Side-chain variants of a minibinder against a bacterial EthD domain-containing protein

The starting design is a helical minibinder of 84 residues that rests its second and third helices and its C-terminal tail against a bacterial EthD domain-containing protein. The surface it covers is mostly helical and rich in lysine.

Target sequence: MYKLVAIYRPPEDEAAFDDHYFNVHARLMARVPGYKRIEVSKVTRHLFGDPQVYLMFEMWFEDKDALKAALKSPENAEAGKDLMGFAKDIVSVFTVDVVETIEQGG

Starting binder sequence: SPASSASAEDVRELLREIEEIAESAKGMGEDGRYAERLYRYARRRAEEELRSAAELGPNGQKQLDFAYAVAKYIKQIILFILED

Backbone model:
């Protein structure tokens, strides 16, 4: 399973960031084809380490080819343009290969 | 870190790198064709921002930084698409 992940450092204006993210950017990301799941999580407390993270976006794909197809889509191109317009100084975007899943219990 | 202070030459150099990658990917079928389309988009977008920055003079730094950020992002997408 592959993921597209974005993490955001704390914005200067949280209310303005949230308004744009949830009313504009998240709507654009939802249109990207081929994902299994999207989760958007706010960090509640920074316990240790660098960098500080305000918000985390995770988008699951069945495999690498599904992620590649999503990245090539016009919907992703539009979302990426929006991202660079409001978050270029605070966002980090990366791809993930889920190499191990461990479940509690037997 | 001076990472957020791109020059016009930094942008042009990055576009040359993307162009070389796209050229090397010719003949790789659909992925090579998408790499070429992404390069053309990056070049067109960067030329618009470079022109705007030149007209704005000292006030054009935001346009330069935006052009550089978009080009970097497009380069990484192309590289990922071209991976096995």
């Amino acid at each position: 399973m592959y993921k597209l992940v974005a993490i955001y450092r704390p914005p200067e204006d949280e209310a303005a960031f949230d308004d744009h993210y949830f009313n504009v950017h998240a709507r654009l990301m939802a249109r990207v084809p081929g994902y299994k799941r999207i989760e958007v999580s706010k960090v509640t407390r920074h316990l240790f380490g660098d960098p500080q993270v305000y918000l985390m976006f995770e988008m699951w794909f069945e495999d690498k080819d599904a992620l590649k197809a999503a990245l090539k889509s016009p919907e992703n191109a539009e979302a990426g343009k929006d991202l660079m317009g409001f978050a270029k100084d605070i966002v980090s975007v990366f791809t993930v290969d889920v190499v191990e899943t461990i479940e509690q219990g037997g | 870190s001076p990472a957020s202070s791109a020059s016009a030459e930094d942008v042009r150099e990055l576009l040359r790198e993307i162009e070389e990658i796209a050229e090397s990917a010719k003949g790789m079928g659909e992925d090579g064709r998408y790499a070429e389309r992404l390069y053309r988009y990056a070049r067109r977008r960067a030329e618009e921002e470079l022109r705007s920055a030149a007209e704005l003079g000292p006030n054009g730094q935001k346009q330069l930084d935006f052009a550089y950020a978009v080009a970097k992002y497009i380069k990484q997408i192309i590289l990922f698409i071209l991976e096995d």

From the binder's second helix, Asp31 forms a salt bridge with target Lys72, and Tyr34 lies against the same lysine. On the third helix, Phe66 meets target Lys88, while Phe80 and Ile81 sit along the target helix that carries Lys64, Lys68 and Lys72. In the binder's tail, Glu83 makes polar contacts with target Lys64 and Lys68, and Asp84 has a backbone hydrogen bond to target Lys64.

Every complex described here is modeled, and every outcome is a prediction drawn from those models, with nothing measured. Each candidate adds one mutation to the incumbent, the best design so far, and is compared with it.

The first candidate, E17K, reverses the charge of Glu17, which lies on the binder's first helix and has no steady contact with the target. It ranks about the same, so the starting design remains the incumbent. The lysine finds no lasting partner either, and the position is probably too far from the interface for its charge to matter.

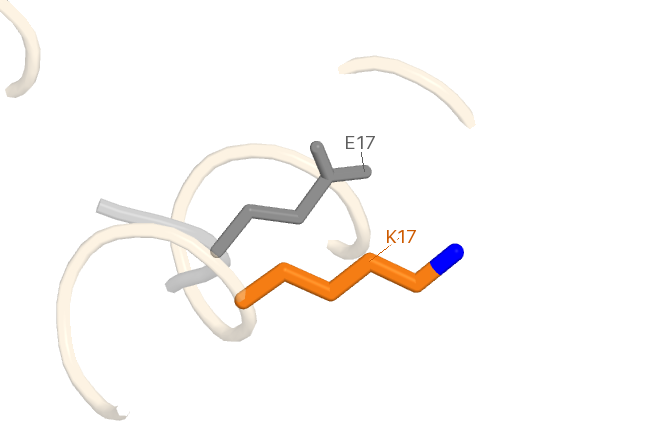
The E17K site, with the old side chain gray and the new one orange; target residues, blue in the close-ups, are too distant to appear here. Here and below, any dashes link polar atoms that lie close in one sampled model; only those that persist from model to model count as bonds in the text.

I81W puts tryptophan in place of binder Ile81, which leans on target Lys72 and makes a backbone hydrogen bond to target Lys68. This candidate ranks worse. The model cannot place it with confidence, so there are no new contacts to read, but a broad indole ring may fit poorly where a compact branched chain sat.

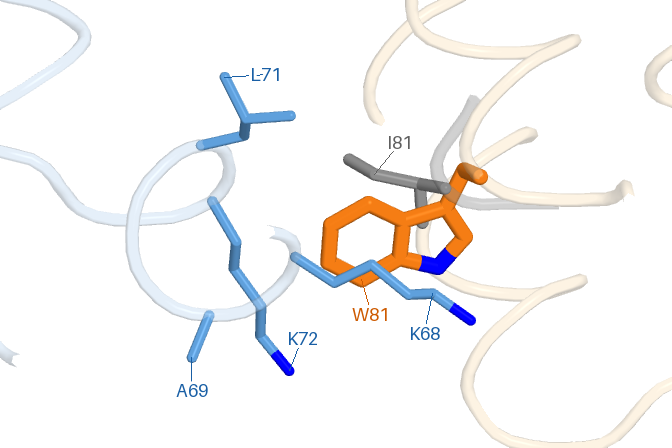
I81W beside target Lys68, Ala69, Leu71 and Lys72.

E83G removes the side chain of binder Glu83, a residue with a salt bridge to target Lys64 and a backbone hydrogen bond to target Lys68. The mutation is predicted to be damaging, and no reliable arrangement of the complex emerges. Glycine cannot pair with a lysine's charge, and its flexibility may also loosen the tail.

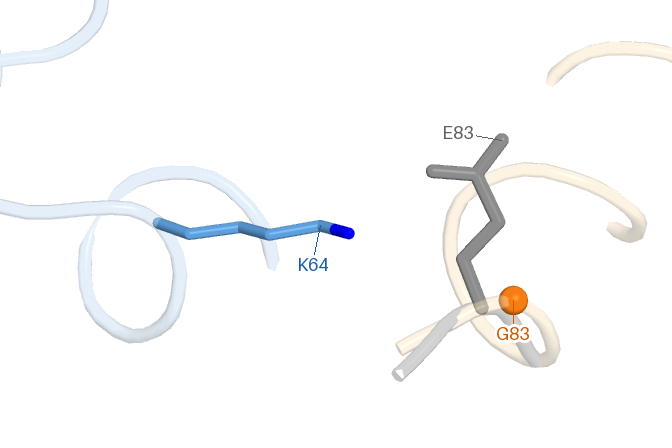
E83G with target Lys64.

F80M exchanges a ring for a flexible thioether chain. Binder Phe80 nestles among target Tyr2, Lys64, Leu67, Lys68, Leu71 and Thr95. By the model, the methionine variant is less likely to bind, and its position on the target is uncertain. Leucines and the hydrocarbon stems of lysines make a greasy patch, which a wide, rigid ring plausibly covers better than a slender chain.

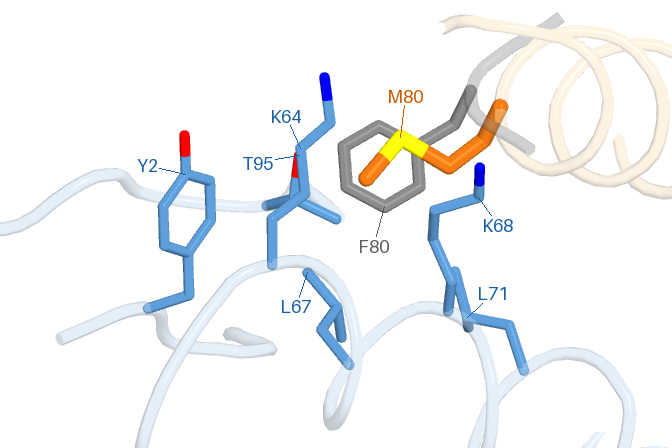
F80M among target Tyr2, Lys64, Leu67, Lys68, Leu71 and Thr95.

I81H returns to the binder isoleucine that touches target Lys72 and hydrogen-bonds to Lys68. The candidate ranks lower and yields no trustworthy pose. Histidine is smaller and more polar than tryptophan, but both are flat rings, which suggests that this spot prefers the aliphatic shape of isoleucine.

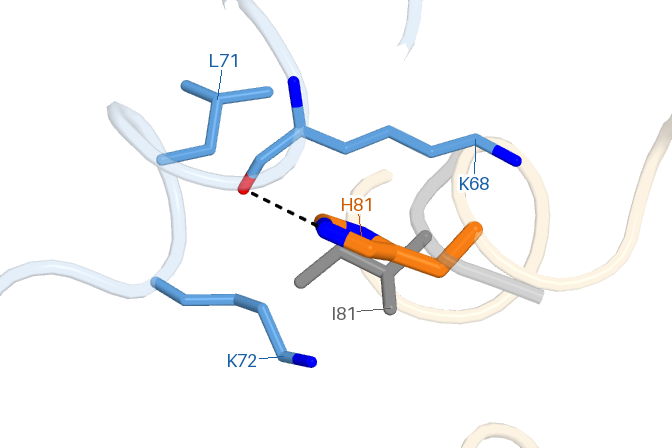
I81H near target Lys68, Leu71 and Lys72.

With E83R, arginine replaces the binder glutamate that pairs with target Lys64. It ranks worse than the incumbent. The complex is too uncertain to inspect, though the likely cost is that an attraction becomes a repulsion between positive charges.

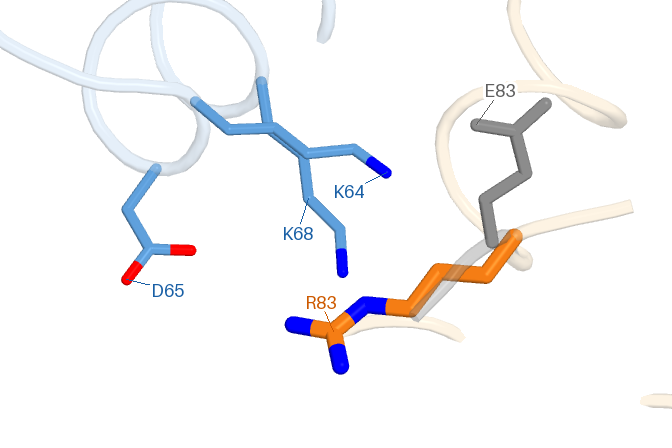
E83R alongside target Lys64, Asp65 and Lys68.

E83Q turns that same glutamate, the partner of target Lys64 and Lys68, into its amide. The model rates this candidate less likely to bind and leaves its placement unresolved. Glutamine keeps the length of glutamate and can still form hydrogen bonds, so the result points to the negative charge as the useful feature.

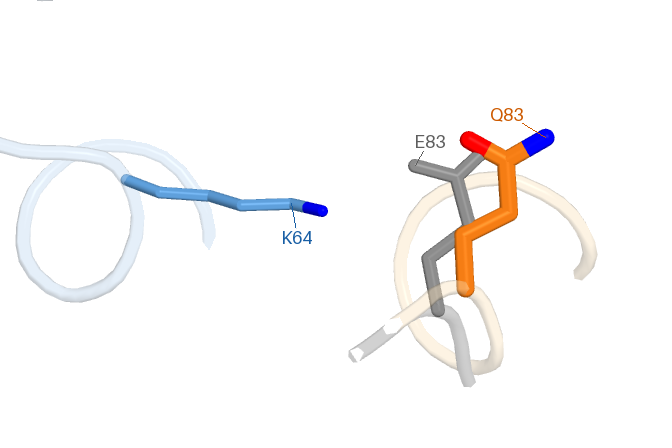
E83Q next to target Lys64.

E83K puts a lysine on the binder's side of the salt bridge with target Lys64. This too ranks lower, with no dependable pose. Glycine, arginine, glutamine and lysine differ widely, and the simplest reading is that all of them suffer from lacking the carboxylate. The starting design is still the incumbent.

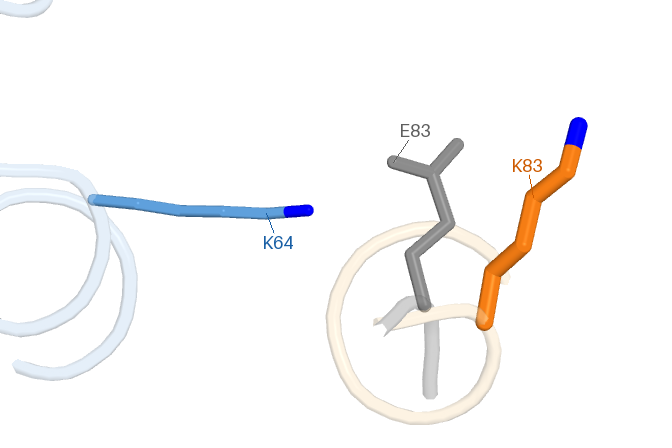
E83K shown with target Lys64.

Y41R changes Tyr41, a residue on the binder's second helix with no consistent target contact. The candidate ranks far better and becomes the incumbent. The new arginine rests on target Ala77, and other contacts appear with it: binder Arg45 meets target Lys81, and binder Phe66 reaches target Lys81 and Gly85. The gain may come from the binder settling more closely against this target helix. Arg41 forms no salt bridge, so nothing shows that its charge is responsible.

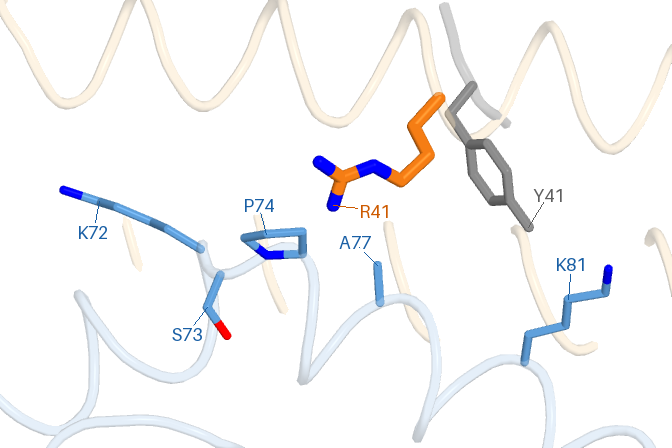
Y41R with target Lys72, Ser73, Pro74, Ala77 and Lys81.

S1W, made with Y41R carried forward, alters the binder's N-terminal serine, which only grazes target Asp89. It ranks worse. The tryptophan lies against target Arg9 and binder Ile81 gains packing on target Lys68, but binder Arg41 loses target Ala77, and binder Arg45 and Phe66 both leave target Lys81. A new contact at the terminus seems to shift the binder at the expense of more useful ones.

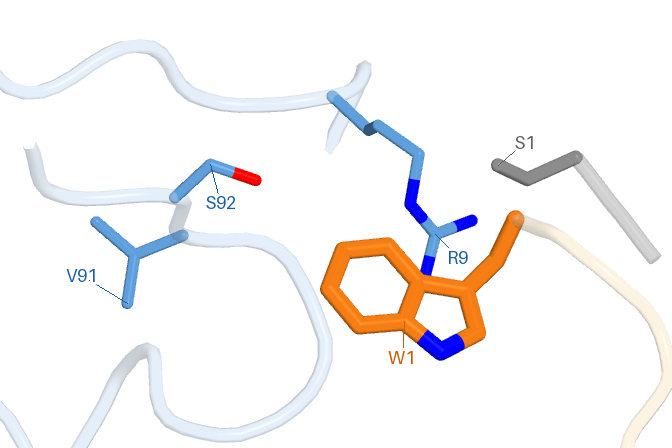
S1W, with the old binder laid onto the new pose, near target Arg9, Val91 and Ser92.

F80M is now tried on the Y41R incumbent, where the binder's ring still sits among target Tyr2, Lys64, Leu67, Lys68, Leu71 and Thr95. The candidate ranks far lower, and the model finds no convincing way to seat it. The added contacts around target Ala77 and Lys81 apparently cannot make up for the ring.

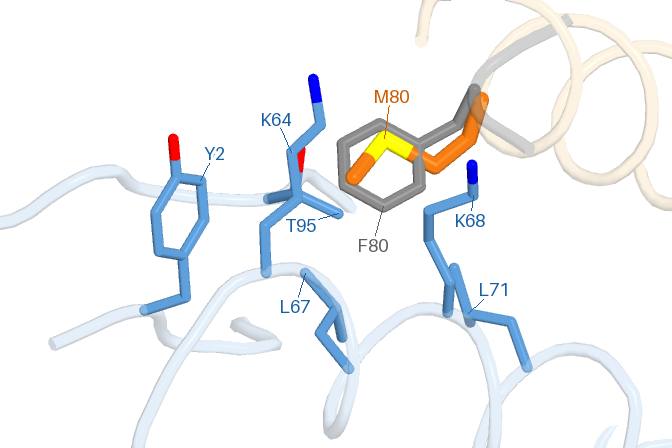
F80M in the Y41R background, surrounded by target Tyr2, Lys64, Leu67, Lys68, Leu71 and Thr95.

R45V substitutes valine for binder Arg45, which lies against target Lys81 with their positive charges close together. The mutation is predicted to be strongly advantageous, and it joins Y41R in the incumbent. Valine keeps the contact with target Lys81, and binder Arg41 gains a hydrogen bond to the backbone of target Ala77. A small nonpolar side chain can touch the stem of a lysine without repelling its tip, which probably accounts for much of the gain.

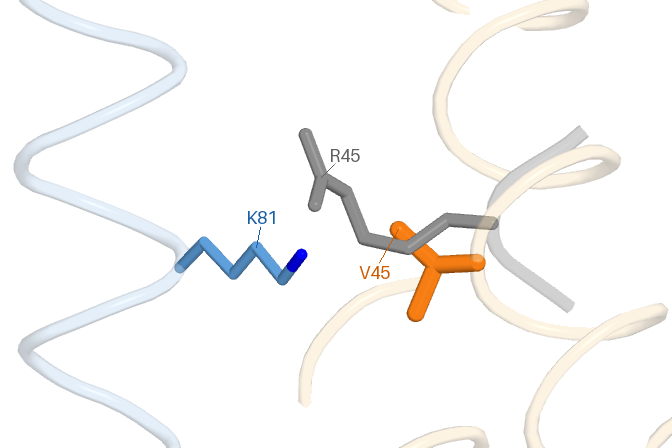
R45V against target Lys81.

Next, F80M goes into the design carrying both Y41R and R45V, where binder Phe80 contacts target Lys64, Leu67, Lys68, Leu71 and Thr95. The result ranks far worse. This time the pose can be read: methionine only brushes those residues, and the salt bridge from binder Glu83 to target Lys64 is gone. That supports the idea that the ring fills the patch, and suggests that it also helps to position the tail.

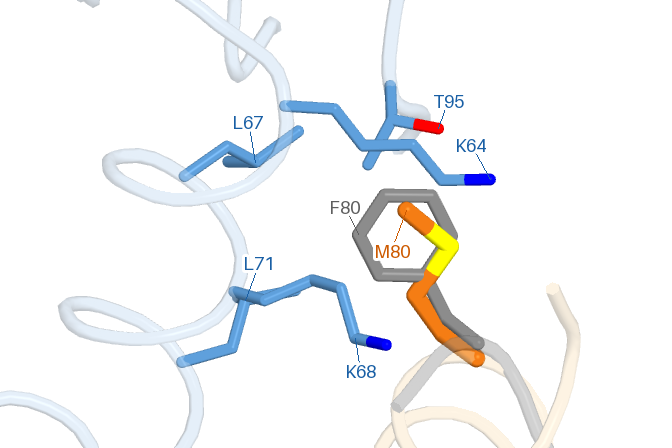
F80M in the Y41R and R45V background, with target Lys64, Leu67, Lys68, Leu71 and Thr95.

I77P introduces proline at Ile77, a residue of the binder's third helix that touches target Leu71. By the model, this candidate is far less likely to bind, and no clear bound arrangement is found. Proline lacks the backbone amide hydrogen that a helix uses, so besides removing the isoleucine it may distort the segment that presents binder Phe80 and Ile81.

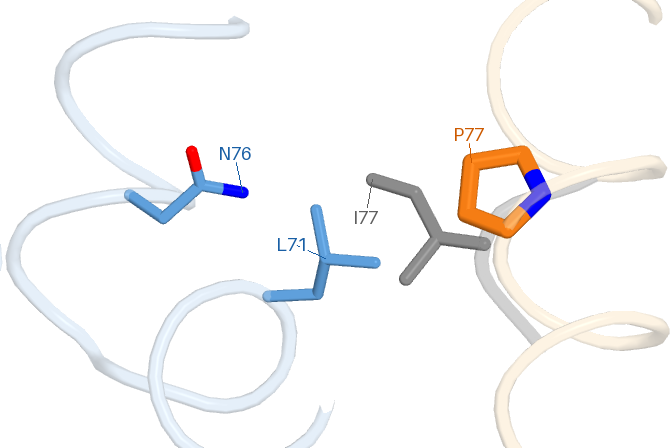
I77P near target Leu71 and Asn76.

R41F replaces binder Arg41, which rests on target Ala77 and hydrogen-bonds to its backbone. The candidate ranks higher and takes over as the incumbent, keeping R45V. Phenylalanine cannot make that hydrogen bond, but it spreads across target Ala77, Glu78 and Lys81. Broader nonpolar contact, with less positive charge near target Lys81, probably outweighs the loss. The original tyrosine had a similar ring and no steady contact; either its hydroxyl or the arginine then at binder position 45 could be the reason, and these variants do not separate the two.

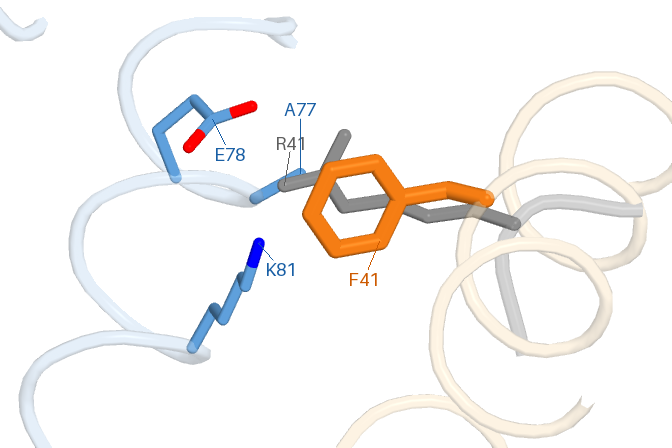
R41F with target Ala77, Glu78 and Lys81.

Y34T shortens binder Tyr34, which lies along target Lys72, to threonine. The mutation is predicted to be tolerated, ranking about level, and the incumbent keeps its tyrosine. Threonine still touches target Lys72, so a ring seems unnecessary here. Binder Glu83, however, loses its salt bridge to target Lys64 and its hydrogen bond to target Lys68, and the contacts do not explain why that carries no evident cost.

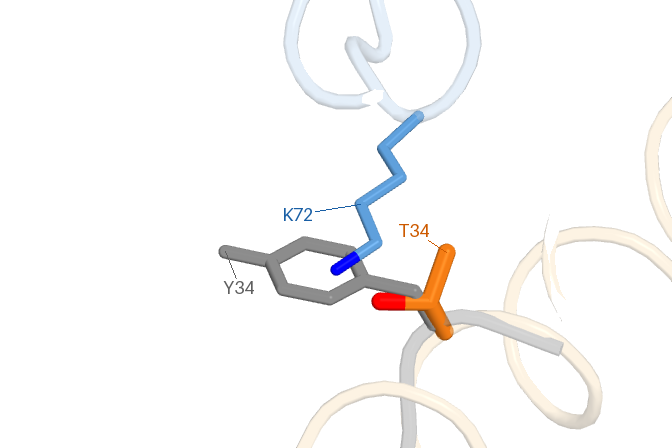
Y34T beside target Lys72.

The best design overall is the R41F candidate, which differs from the start by Y41F and R45V. It ranks far better than the starting design, and its interface is predicted with confidence.

Final binder sequence: SPASSASAEDVRELLREIEEIAESAKGMGEDGRYAERLYRFARRVAEEELRSAAELGPNGQKQLDFAYAVAKYIKQIILFILED

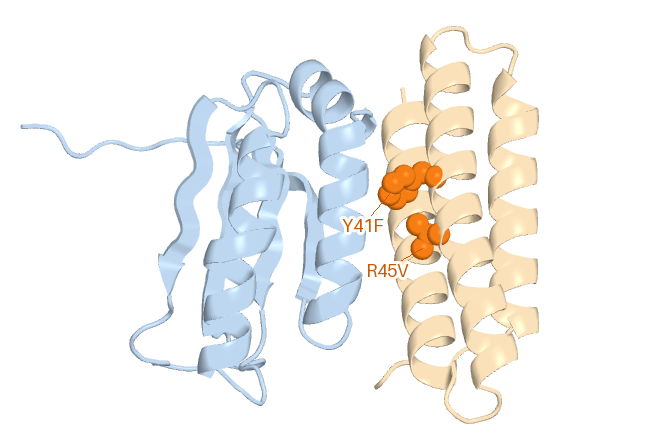
The whole final complex, with the target pale blue, the binder pale orange and the side chains that differ from the start as orange spheres.

The predictions favor a binder that covers this lysine-rich surface mainly with nonpolar side chains. On the second helix, they prefer phenylalanine at position 41, over target Ala77, Glu78 and Lys81, and a small uncharged residue such as valine at 45. On the third, they favor the Phe80 ring in the patch around target Leu67 and Leu71, flanked by aliphatic Ile77 and Ile81. Binder Phe66, Ala69, Val70 and Tyr73 extend the modeled interface around target Met84, although no mutation tests them.

Acidic residues supply the charge pairing: glutamate is favored at binder position 83, opposite target Lys64, and the untested binder Asp31 pairs with target Lys72. Binder positions 17 and 34 accept the substitutions tried. The predictions argue against arginine at 45, loss of the acid at 83, methionine at 80, tryptophan or histidine at 81, proline at 77 and tryptophan at the N-terminus.